The target is Killer protein, from bacteria.

Target sequence: MIKSFRHKGLRVFFETSSTRGINAAHAPRLKRQLFALDEAKIPTDMDIPGYHLHELKGDLAGHWSIRVSGNWRMTFRFDGEDAELIDYQDYH

Starting nanobody, numbered sequentially along its chain: QVQLQESGGGLVQPGGSLRLSCAASGFTFSNEWMYWVRQAPEKGLEWVSTIMRSGKRKYYKESVKGRFTVSRDNAKNTLYLQMNSLKPEDAAQYYCATLKMTSSYEDKEYRGQGTQVTVSS

Here is the predicted structure of the unmutated complex.
Amino acid sequence: MIKSFRHKGLRVFFETSSTRGINAAHAPRLKRQLFALDEAKIPTDMDIPGYHLHELKGDLAGHWSIRVSGNWRMTFRFDGEDAELIDYQDYH
Amino acid sequence: QVQLQESGGGLVQPGGSLRLSCAASGFTFSNEWMYWVRQAPEKGLEWVSTIMRSGKRKYYKESVKGRFTVSRDNAKNTLYLQMNSLKPEDAAQYYCATLKMTSSYEDKEYRGQGTQVTVSS
Repeated sequence: MIKSFRHKGLRVFFETSSTRGINAAHAPRLKRQLFALDEAKIPTDMDIPGYHLHELKGDLAGHWSIRVSGNWRMTFRFDGEDAELIDYQDYH
Repeated sequence: QVQLQESGGGLVQPGGSLRLSCAASGFTFSNEWMYWVRQAPEKGLEWVSTIMRSGKRKYYKESVKGRFTVSRDNAKNTLYLQMNSLKPEDAAQYYCATLKMTSSYEDKEYRGQGTQVTVSS
């Protein structure tokens, strides 16, 4: 279950469907990814074709990344069965 | 091929109730998140409610919380929207929808043709 967001615009999108704080072209992809993440129990539940799930290193060790579009990624960590610190950003 | 067919719309007085149904076919209904959107004349599509695959977790637009209840019957491939305490601002064409990944791993929205809800005194 999603418990927290680092990205405010993505949180508002999840809660209200407003695209004001995200790239509107990403909206269908982000919506489906967020629905999947909200029902995921472990990070590998997000190992979905096209998502390119991988674990991050360095400052984000223990976080995971999936591909939104182009260089854009959604990142998250798990605490038990809950997803938290959901972020969404362009990785040049 | 994905098919979604809404029904149960009609004319109702303010404060009245309606129950919308959405019959789904052409995909594994229990594997997909389902949602309701609506469109009033000369307005864009507005999200109303979402239901998770098991039917246990549900989300609502703030203005409909406590009045609308989304539900699903995965054995009957049917999505429902119970609308109580209807207001004139709820009048719209109501669509059920789902998101499916294409063979090129892009997400596409599918909607039915909708059912009209009219609220007038």

All structures and outcomes here are computed predictions, not measurements, and real binding may differ.

The first mutant combines Y59->L in CDR2 with M101->N and Y105->L in CDR3, and computed binding goes down sharply. In the starting design, Y59 hydrogen-bonds to target D38, while M101 and Y105 cover the target's P49–Y51 loop. Leucine lacks the hydroxyl for that bond, but the mutant cannot be placed reliably, so the cause is uncertain. The starting design remains the parent sequence, which changes only when a mutant improves on it.

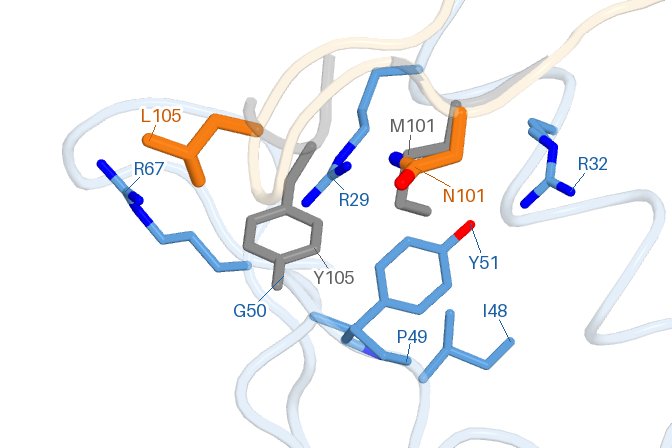
Y105->L and M101->N are overlaid on the parent pose near target R29, P49 and Y51, with old side chains gray, new ones orange and target residues blue. In every panel, a dashed line is a polar contact in that particular model; the description keeps to bonds found in a majority of the models.

M101->Q with S104->D, both in CDR3, gives a predicted gain. Q101 trades methionine's contact with target Y51 for a hydrogen bond to the backbone of target P49. D104 takes over from Y105, lying against target G50 and making a backbone hydrogen bond to target R29. Polar side chains may suit this loop edge and its nearby arginines. Both substitutions are carried forward.

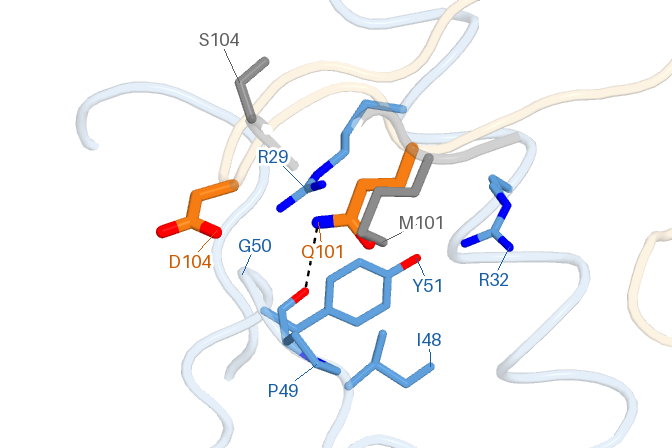
M101->Q and S104->D beside target R29, P49 and G50.

Combining W33->M and Y35->L in CDR1 with Y105->G is predicted to be strongly deleterious. M33 keeps target R32 and F35 but loses tryptophan's reach to A36 and E39 on the same helix. L35 no longer touches target F35, G105 gives up target R67, and binder R53 lets go of target E39. Thinner coverage of the helix is a plausible cause.

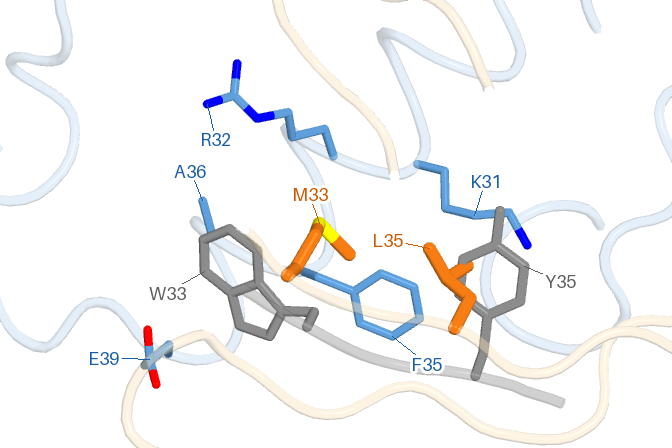
W33->M and Y35->L facing target K31, F35 and E39.

A large predicted loss follows E32->Y, T50->F and K100->L, one in each CDR. Tyrosine cannot keep the salt bridge from binder E32 to target R32, and phenylalanine may crowd target F35, where T50 rests. K100 only grazes the target. With no dependable pose, these explanations are tentative.

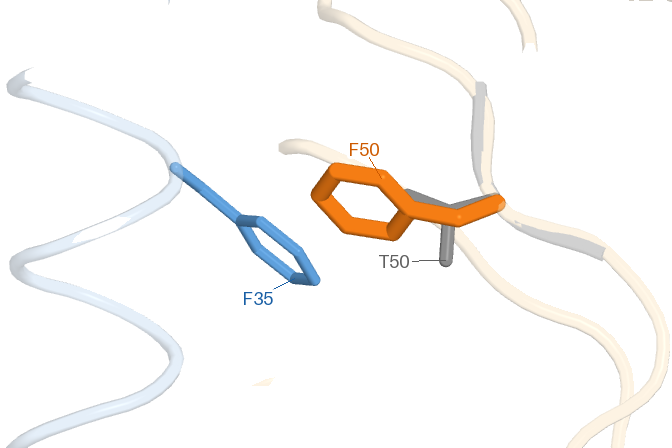
T50->F overlaid on the parent pose beside target F35.

With S54->D and Q101->L, computed binding goes down steeply. D54 puts a negative charge in CDR2 next to target E39, which probably repels it. L101 still touches target P49 but cannot hydrogen-bond to its backbone, and binder D104 cedes its bond with target R29 to Y105. Either substitution could be responsible.

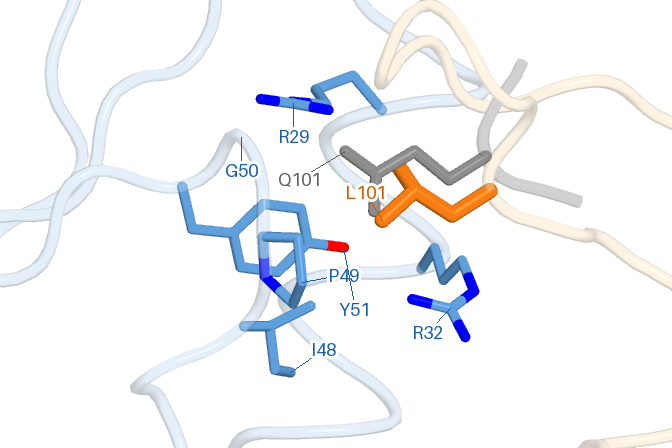
Q101->L near target R32, P49 and Y51.

The mutant carrying Y35->W, T50->F and L99->R shows a large predicted loss. In the parent sequence, all three positions touch target F35, and L99 in CDR3 also lies against target P28, K31 and R32. No convincing complex emerges, possibly because the larger side chains do not fit and arginine faces an already positive surface.

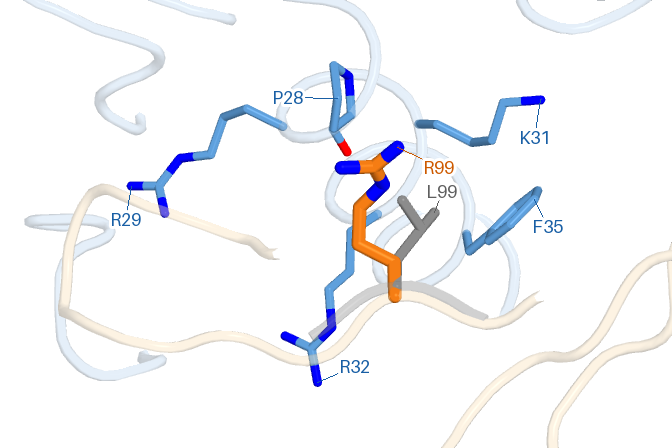
L99->R overlaid on the parent pose near target P28, K31 and R32.

Computed binding goes up with W33->L, M52->L and L99->V. L33 retains only target F35, giving up the hydrogen bond to target E39, while L52 keeps methionine's contacts with both. V99 stays on target P28, K31 and R32 and leaves F35, which binder Y59 now touches. Compact aliphatic side chains may settle better against this helix, though the contacts do not clearly explain the gain. All three enter the parent sequence.

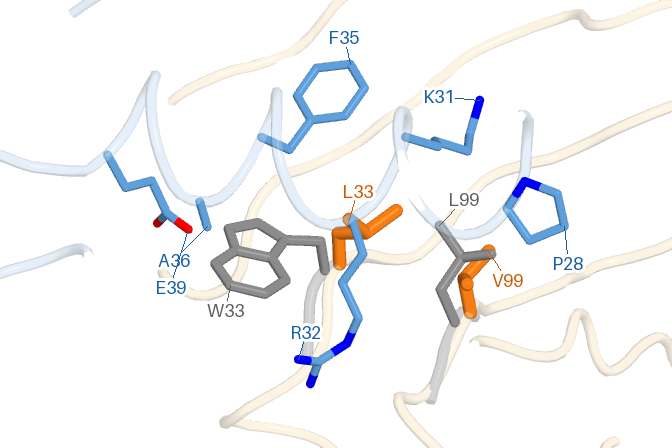
L99->V and W33->L along target P28, R32 and F35.

L33->T, R53->K and D107->L together are predicted to be deleterious. The binder adopts a different pose, in which T33 scarcely reaches target F35, although K53 preserves the salt bridge to target E39. In CDR3, L107 exchanges a salt bridge with target R29 for packing that includes target F13, A27 and K31. The lost charge pair may help orient the binder.

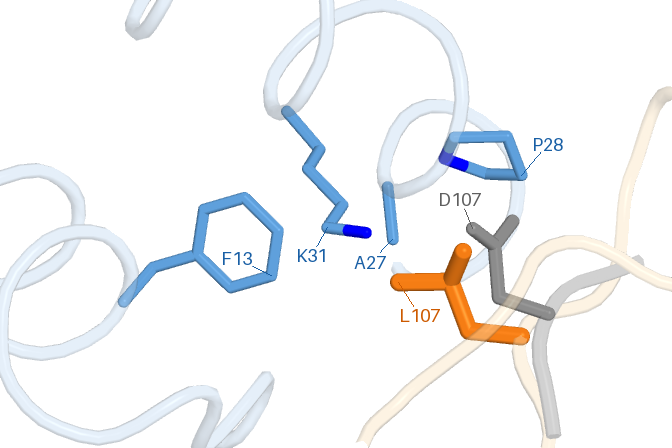
D107->L near target F13, A27, P28 and K31, with the parent binder overlaid on the new pose.

V99->L, Q101->M and E106->D, all in CDR3, bring a large predicted loss. L99 touches the same residues as valine but lacks its backbone hydrogen bond to target R32, and M101 meets target P49 without bonding to it. Position 106 stays marginal. Since leucine at 99 is tolerated in earlier parents, the missing glutamine is the likelier cause.

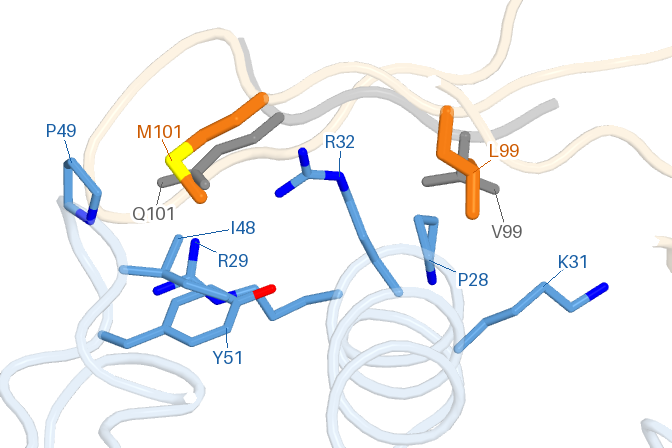
Q101->M and V99->L beside target P28, R32 and P49.

Pairing R57->Y with Y105->Q sends computed binding far down. R57 in CDR2 touches target M1 and holds target D38 through a salt bridge and a bond to its backbone, all of which tyrosine forfeits. Q105 stays against target R67 and bonds to the backbone of target G70, so the loss more probably comes from position 57.

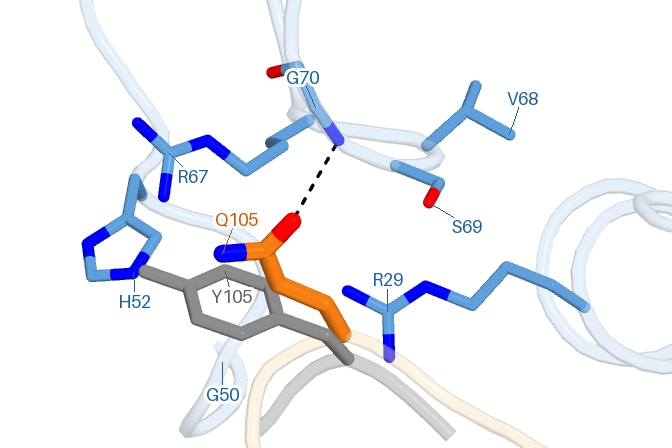
Y105->Q near target H52, R67 and G70.

For L52->Y, K100->L and D107->E, the result is a large predicted loss. Y52 adds contact with target D38, L100 remains peripheral, and E107 keeps the salt bridge to target R29 while reaching target R32. These contacts do not explain the outcome.

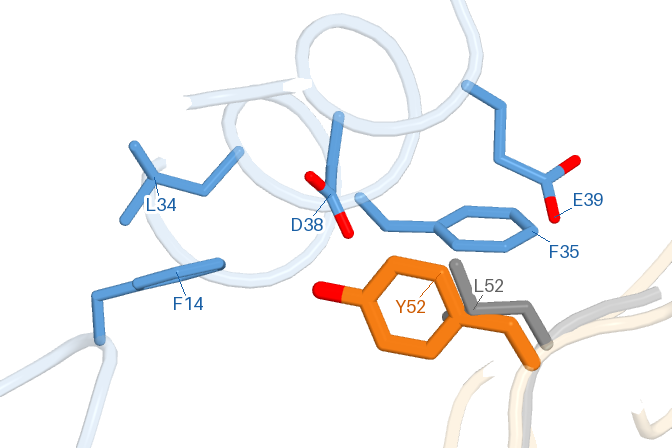
L52->Y beside target F35, D38 and E39.

E32->A, T50->V and D104->N are predicted to be highly deleterious as a set. Alanine removes the salt bridge to target R32, valine removes a hydroxyl beside target F35, and asparagine neutralizes a charge near target R29. The model finds no reliable arrangement, so weaker attraction to the target's arginines is only a possibility.

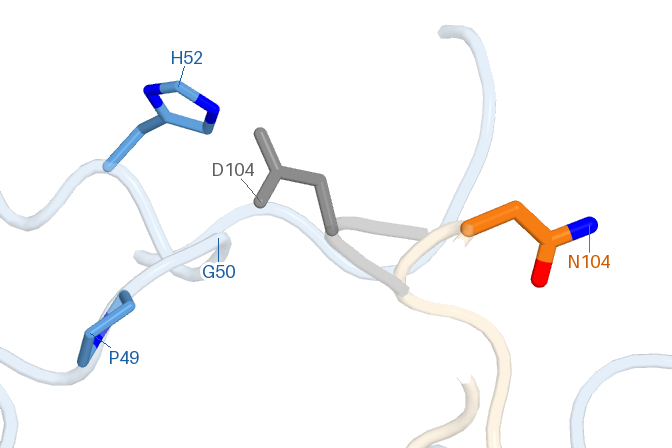
D104->N overlaid on the parent pose near target P49, G50 and H52.

Under Y59->L, D104->Y and Y105->D, computed binding goes down markedly. L59 keeps target F35 but loses the hydrogen bond to target D38. Y104 preserves aspartate's contacts without its charge, and D105 forms a salt bridge with target R67. The changes at 59 or 104 may outweigh that new pairing.

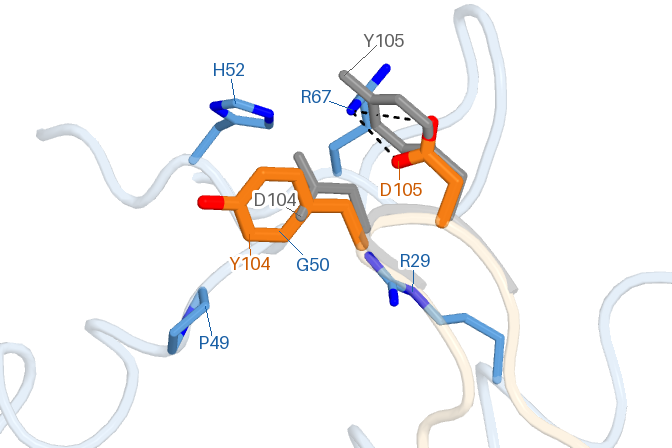
D104->Y and Y105->D beside target R29, G50 and R67.

A mutant with R57->H, Y59->K and V99->E suffers a large predicted loss. It replaces both binder residues that bond to target D38 and puts a carboxylate where valine nestles against target P28, K31 and R32. Burying that charge may be costly despite the basic neighbors, but there is no trustworthy pose to check.

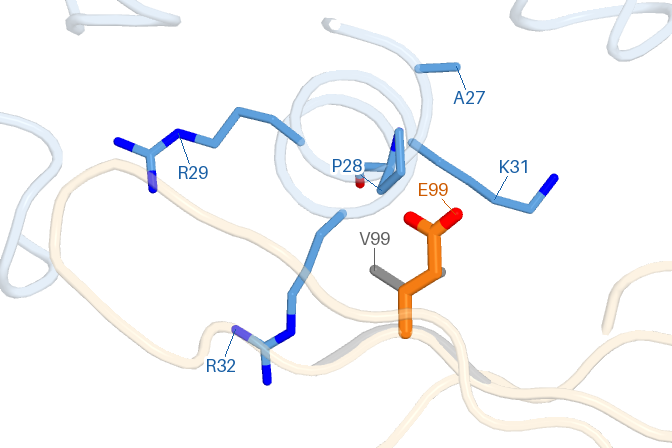
V99->E overlaid on the parent pose near target P28, K31 and R32.

R53->L plus Q101->L is predicted to be severely deleterious. Leucine can supply neither the salt bridge from R53 to target E39 nor the hydrogen bond from Q101 to target P49. The mutant's placement is unresolved, but the result fits the earlier losses when Q101 turns hydrophobic.

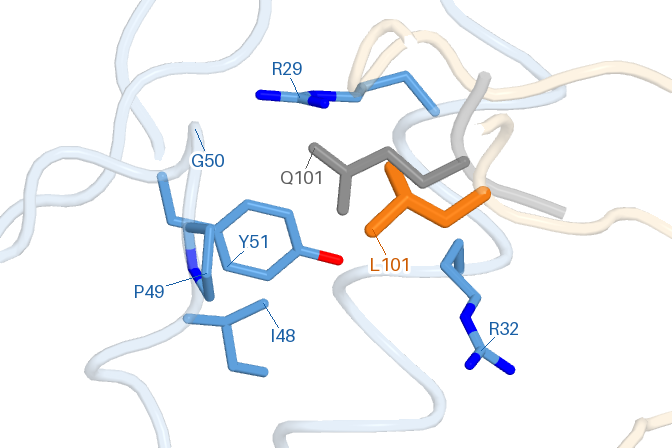
Q101->L overlaid on the parent pose near target R32 and P49.

L52->I, K100->L and Y105->D yield a predicted gain and are kept. D105 replaces a hydrogen bond to target R67 with a salt bridge, I52 leaves target F35 but stays on E39, and L100 hardly meets the target. Binder L33 spreads onto target K31 and R32, and S54 bonds to target E39 as R53 loses its salt bridge. The new charge pair plausibly helps, but no substitution is isolated, and both D105 and L100 also occur in losing combinations.

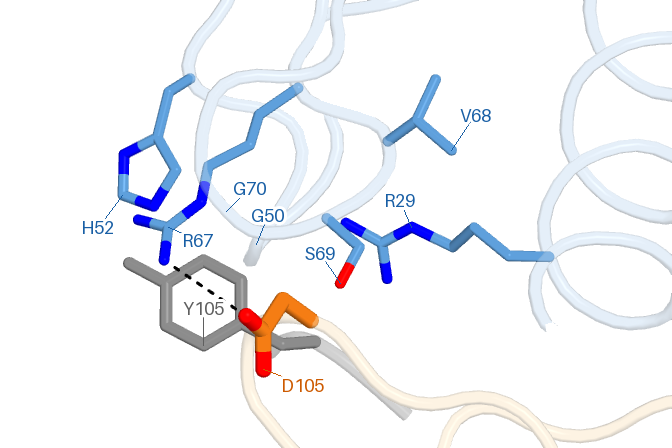
Y105->D near target H52, R67 and S69.

This mutant is the best overall, with a large predicted gain over the start: QVQLQESGGGLVQPGGSLRLSCAASGFTFSNELMYWVRQAPEKGLEWVSTIIRSGKRKYYKESVKGRFTVSRDNAKNTLYLQMNSLKPEDAAQYYCATVLQTSDDEDKEYRGQGTQVTVSS

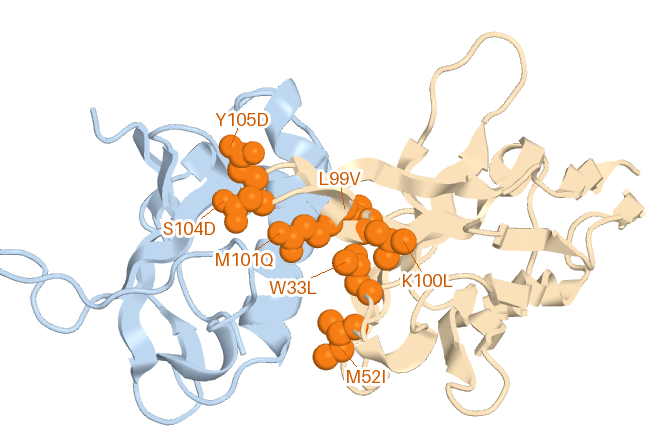
The final complex, with the target pale blue, the binder pale orange and side chains that differ from the start as orange spheres.

The predictions favor compact side chains against the target's P28–E39 stretch: leucine at binder position 33, threonine at 50, leucine or isoleucine at 52 and valine at 99. Beside them, binder Y35 rests on target K31, and framework W47 on target T16 and S17. The acidic end of the helix appears to want hydrogen-bond donors, with binder R57 and Y59 on target D38, and binder R53 and S54 at target E39.

The target's arginines favor acidic partners: binder E32 for R32, binder D107 for R29, and binder D104 and D105 for R67. Glutamine at 101 suits the backbone of target P49. Predicted losses accompany bulky aromatics at 50 or 52, charge at 99, an acid at 54, hydrophobic replacements for Q101, and removal of binder E32, R53, R57, Y59, D104 or D107. Each is best avoided, though all are seen only alongside other substitutions.